Substitutions in a nanobody directed at an archaeal nucleotidyltransferase domain-containing protein

Target, a nucleotidyltransferase domain-containing protein from a Thermoproteota archaeon: MEDIIKPLSSRKEVLFAFLFGSAARGEASSLSDVDIGVFLDPSLSEEDMLEVLMEIASQLKVGIKGDLVLLNKASPSLAFEVIRGRALVVRDERALKEFVHRTLKIYHDRRHYDLRWARRILSR

Starting nanobody (VHH): QVQLVESGGGSVQAGGSLRLSCAASGSISSFNQMAWFRQAPGKGREGVAVIRLGTPITDAVKGRFTISQDNAKNTLYLQMNSLKPEDTAMYYCAAISPFRINLEGYDPSSYDYWGQGTQVTVSS

Folding the sequences together gives this model.
């Protein structure tokens, strides 16, 4: 974990980062995917955010399986999966709390739509 | 809706060279990760080379193949040198949705857009 945390924690652009997916649920093994979400300084342009992602990826250990995801652009469902994971770096607690609050509010609204779709299928 | 179309495949004698092209219907610069994969009969898809934001990330096939990108022509390339019969396969161009990076680079399930492939046949 230190070889994952250090590239994230050493960068001021990273306001917070999460481990999510199977690794965060304690299902991790040497063959498990390591999914990492990073939330970058929102004052950065999209181009600069992509460059920071590339630099983080280059600093990670070669052969890590899994994805690196920009949380600033995450869908509500992806954001919800991420916050159920494990925080690796928290540089800006206010930004993290705002992200969590927004995610929970939006996800509850989308769950309503998901239930309607499921009920339509079941009533066939 | 992004379409990827490969070209440049064909038959060549061992030791020869080919250059594969992948034309994109959308702007190729909008993808932060693209790759070439190949699939020989009876085998799974295998990663060959990966490029992130115009920078090659891996040296696949022991330095015989070179991935590159020309944003002005909206095209991804694979220069294949010193070809061997074991390089015979269907070759595919692939791209990941923006703001996500597959850390290993060669996990086909992380790639969202695929071309139809171009056949490369290397005779001894």

The target site combines a largely nonpolar helical face (L50, L53, M54, A57, S58), a strand (G66 to L70) and nearby loop residues (D33, L60, I64, K65, K73). Binder CDR3 runs along the strand, its F99, I101 and L103 forming backbone hydrogen bonds with target L70, L68 and G66, while CDR1 and CDR2 meet the helix. Numbering is sequential along each chain and follows no antibody scheme.

All structures and outcomes here come from computational prediction, not from measurement. Each mutant is made from, and compared with, the best design so far, called the template.

(1) N32D changes a CDR1 residue resting on target L50 and M54, and S110Y a CDR3 residue hydrogen-bonded to target D67. Introduced into the binder, the pair gives a predicted affinity that is severely compromised. No reliable complex emerges. A charge beside nonpolar residues or a bulky ring beside D67 could be responsible.

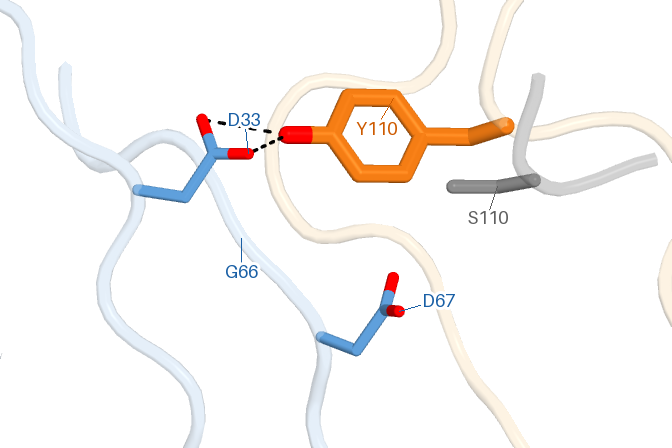
S110Y near target D33, G66 and D67, with the old side chain in gray, the new one in orange and target residues in blue. Only one of the repeated predictions is pictured each time, with dashes for its possible hydrogen bonds; the text counts only contacts that most of the models share.

(2) R52I and L53M replace CDR2 residues lying against target M54, while N102H replaces a CDR3 asparagine hydrogen-bonded to target D67 and the G66 backbone. In the modelled complex, this mutant binds far less favorably than the template. Its placement is too uncertain to assign contacts, although disruption of the asparagine's bonds is a plausible cause.

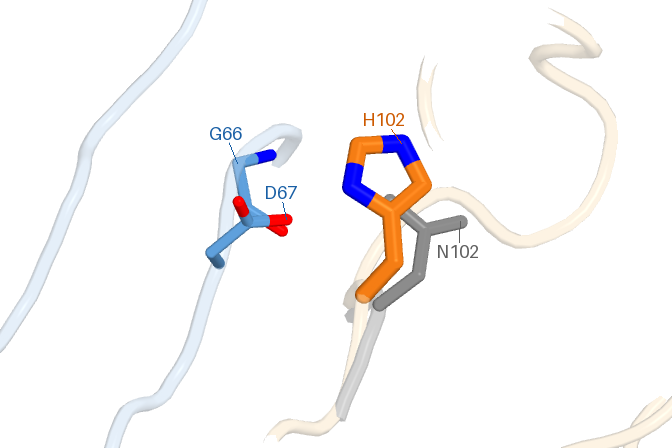
N102H with target G66 and D67.

(3) I101V shortens a side chain contacting target L53, M54, A57 and L68. E104D shortens a residue that touches target K65 and bonds to the I64 backbone. The mutant is predicted to be a better binder and becomes the template. Both backbone bonds persist, but V101 packs only against target L53 and M54, and D104 leaves K65. These reduced contacts do not explain the gain.

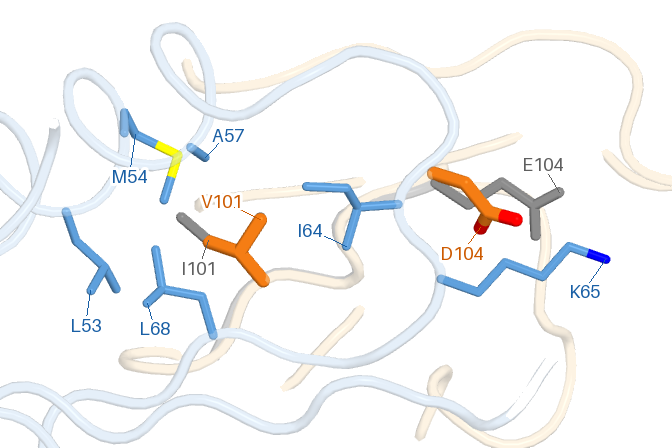
I101V and E104D with target L53, M54, A57, I64, K65 and L68.

(4) R52W, R100V and D104N alter, respectively, a contact with target M54, an arginine that lies on target V69 and forms a salt bridge with D67, and the backbone partner of target I64. Should they be adopted, the target is expected to be held more weakly. W52 spreads over target L50, L53 and M54, but V100 cannot form the salt bridge, N104 loses its backbone bond and binder N32 leaves M54. The polar losses may outweigh the added packing.

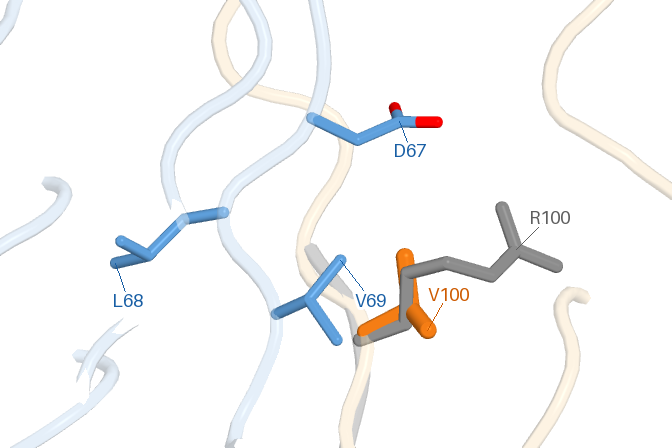
R100V with target D67, L68 and V69.

(5) F99D replaces a ring contacting target E46, L50, L70 and K73, and D104K reverses the charge of the residue bonded to target I64. Together they greatly weaken predicted binding. The model finds no dependable arrangement. Repulsion of D99 by target E46, or of K104 by target K65, may contribute.

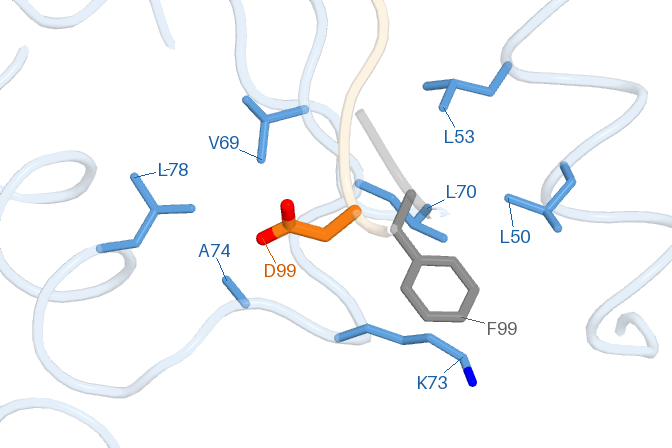
F99D with target L50, L70, K73 and their neighbors.

(6) N32T and R52G change residues that both touch target M54, and M34V changes a CDR1 residue with no persistent target contact. With these substitutions, computed affinity is improved, and the mutant becomes the template. T32 stays on M54, which G52 only grazes. Binder L53 moves from M54 to target A57 and S58, and V101 gains A57. Removing the long arginine may let CDR2 settle differently on the helix, although no mutant isolates that effect.

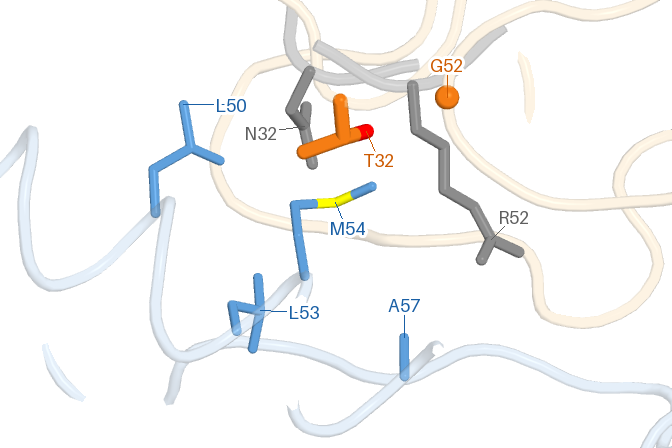
N32T and R52G with target L50, L53, M54 and A57.

(7) T32G removes a side chain touching target M54, F99Y adds a hydroxyl to the ring on target L70 and K73, and V101I enlarges the residue on target L53, M54 and A57. In the modelled complex, the mutant binds less favorably than the template. Y99 reaches target L50 and hydrogen-bonds to E46, I101 keeps the same partners, and G32 nearly loses M54. That loss may matter, but the three effects cannot be separated.

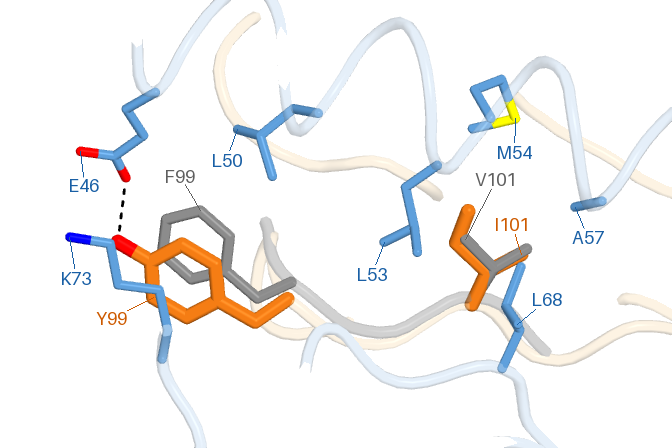
F99Y and V101I with target E46, L50, L53, M54, A57 and K73.

(8) T32Q and L53V alter binder residues lying on target M54 and on A57 and S58, respectively, while R100W replaces the arginine paired with target D67. The prediction is a worse binder. Q32 adds target L50, V53 sits on M54 and A57, and W100 hydrogen-bonds to D67 and reaches target L78. The salt bridge is gone, however, and binder V101 loses M54 and A57, suggesting a less well seated CDR3.

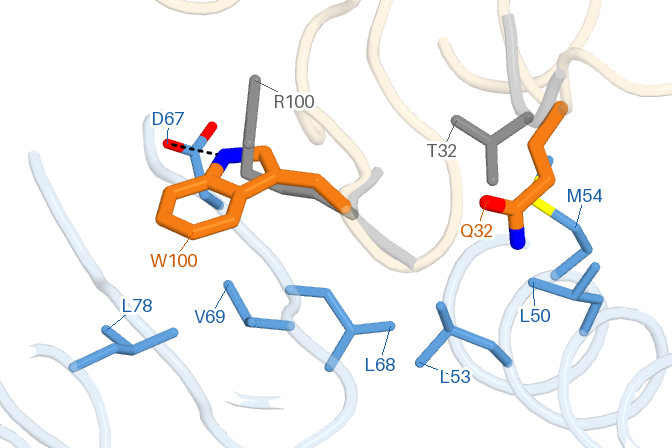
R100W and T32Q with target L50, M54, D67, V69 and L78.

(9) P98S replaces a CDR3 proline that skims target L50, and R100G removes the side chain lying on target D67 and V69. Should both be adopted, the target is expected to be held much more weakly. S98 makes no lasting contact and G100 only faint ones. Binder T32 gains target L50, while V101 loses M54. The missing salt bridge and a more flexible loop are likely causes.

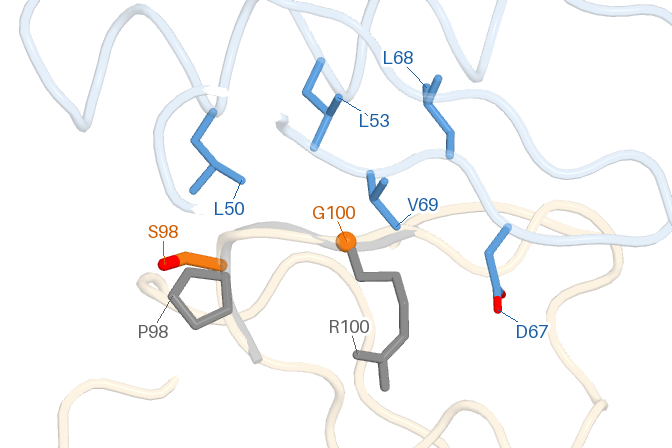
R100G and P98S with target L50, L53, D67, L68 and V69.

(10) V101F places a ring where valine contacts target L53, M54 and A57. It leaves predicted binding essentially unchanged, and the template is retained. F101 keeps target L53, M54 and the backbone bond to L68, but not A57. Binder T32 and L53 lose target M54 and S58, respectively, while F99 gains E46. The position appears to accept nonpolar side chains of different sizes.

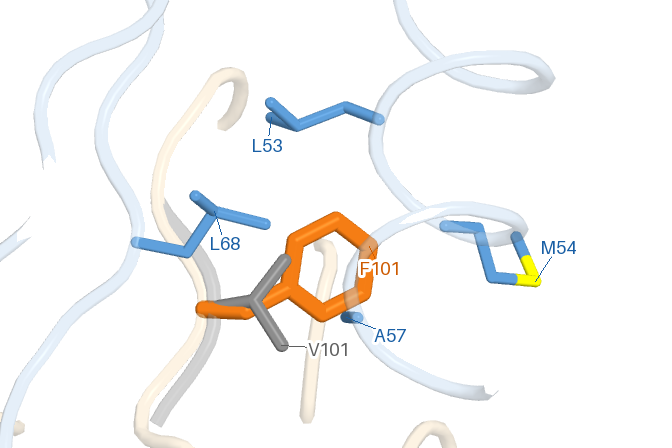
V101F with target L53, M54, A57 and L68.

(11) T32M lengthens the residue on target M54, and P98V replaces the proline at the edge of target L50. Introduced together, they give a computed affinity that is compromised. Both new side chains pack against L50, M32 retains M54, and binder F99 gains target E46. The added contacts do not account for the decline, which might reflect loss of proline's backbone restraint.

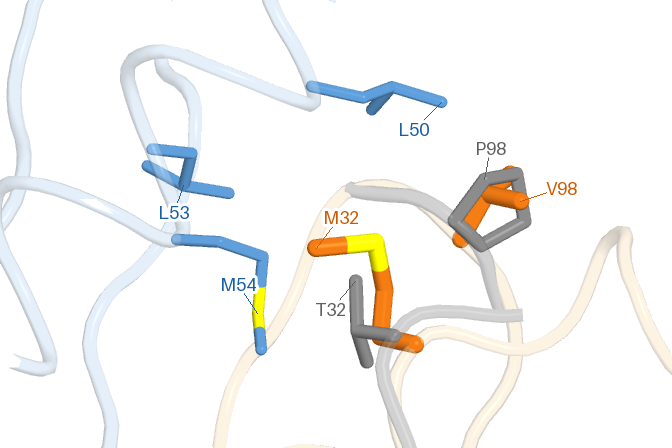
T32M and P98V with target L50, L53 and M54.

(12) L103K replaces a leucine nestled among target A57, L60, I64, G66 and D67. In the modelled complex, this mutant binds far less favorably than the template. K103 keeps the backbone bond to G66 but packs only against A57 and L60, while binder T32 and V101 lose target M54 and A57, respectively. This largely nonpolar pocket probably cannot compensate for stripping water from a charged amine.

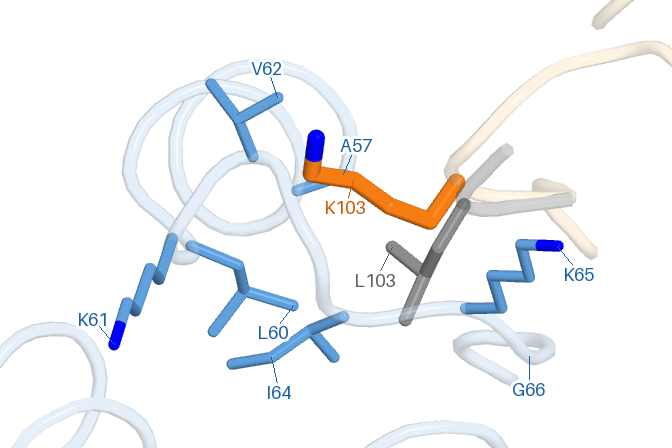
L103K with target A57, L60, I64, G66 and their neighbors.

(13) R100Y, L103Y and S110Y place tyrosine at two positions bonded to target D67 (100 and 110) and at the leucine beside target A57, L60 and I64. The mutant is predicted to be a much worse binder. No trustworthy binding geometry is obtained, so loss of the salt bridge and crowding of the pocket remain conjectures.

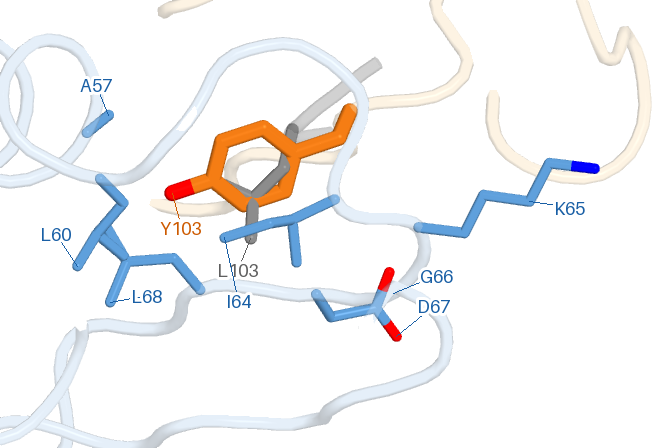
L103Y with target A57, L60, I64, G66 and D67.

(14) F99T puts a small, β-branched residue in place of the ring on target L70 and K73. With this substitution, the target is expected to be held more tightly, and the mutant becomes the template. T99 keeps both contacts and the backbone bond to L70, and binder P98 now rests on target L50. Threonine's preference for extended backbones may support the strand pairing.

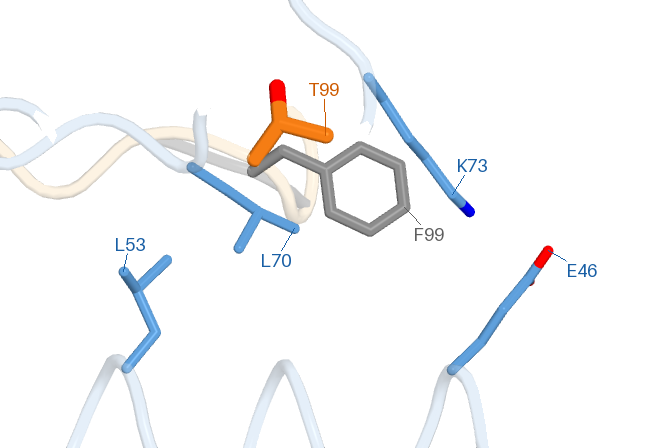
F99T with target E46, L53, L70 and K73.

(15) N102R replaces the asparagine hydrogen-bonded to target D67 and the G66 backbone. It weakens predicted binding. R102 forms salt bridges with target D33 and D67 but gives up the original hydrogen bonds. Binder L103 loses D67, while T32 and D104 gain target L50 and K65. A short amide may fit the strand more precisely than a long, flexible cation.

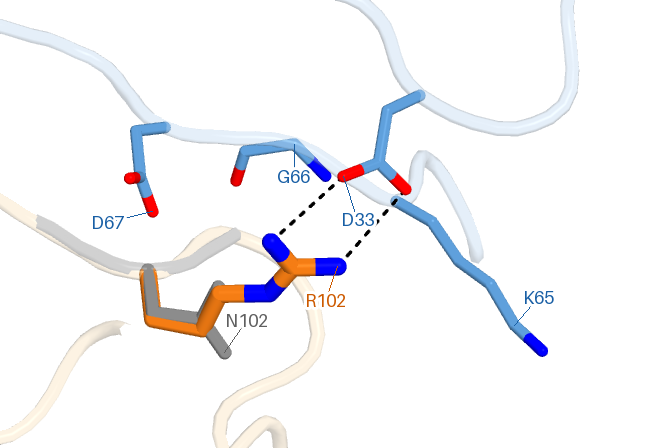
N102R with target D33, K65, G66 and D67.

The best design is mutant 14, which carries N32T, M34V, R52G, F99T, I101V and E104D. Its interface is modelled with confidence, and it is predicted to bind far better than the starting nanobody.

Final sequence: QVQLVESGGGSVQAGGSLRLSCAASGSISSFTQVAWFRQAPGKGREGVAVIGLGTPITDAVKGRFTISQDNAKNTLYLQMNSLKPEDTAMYYCAAISPTRVNLDGYDPSSYDYWGQGTQVTVSS

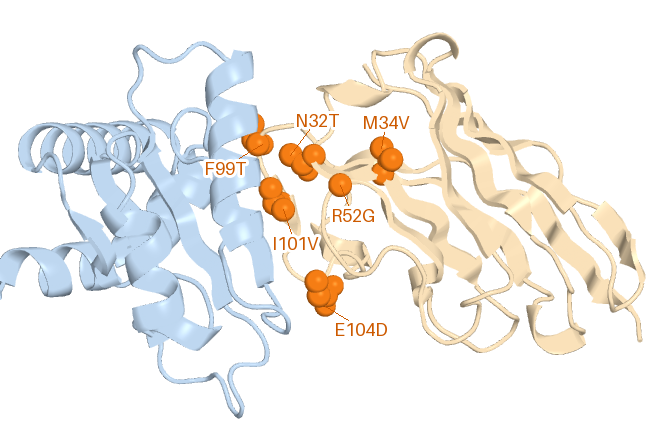
The final complex, with the target in pale blue, the binder in pale orange and side chains that differ from the start as orange spheres.

The predictions favor a CDR3 whose backbone at positions 99, 101 and 103 pairs with target L70, L68 and G66. Threonine is preferred to phenylalanine at 99, and nonpolar valine or phenylalanine serves at 101. Single substitutions support leucine in the pocket at 103 and asparagine at 102. Target D67 also engages binder R100 and S110. Every mutant replacing either fares worse, as does each replacing P98, though always alongside other changes. On the helical side, the favored combination has T32 and G52, with binder L53 against target A57 and S58.

The predictions disfavor lysine at 103, arginine at 102 and, less certainly, aspartate at 32 or 99. They also give little reason to seek extra contacts through larger side chains, since several mutants that gain contacts this way are computed to bind more weakly.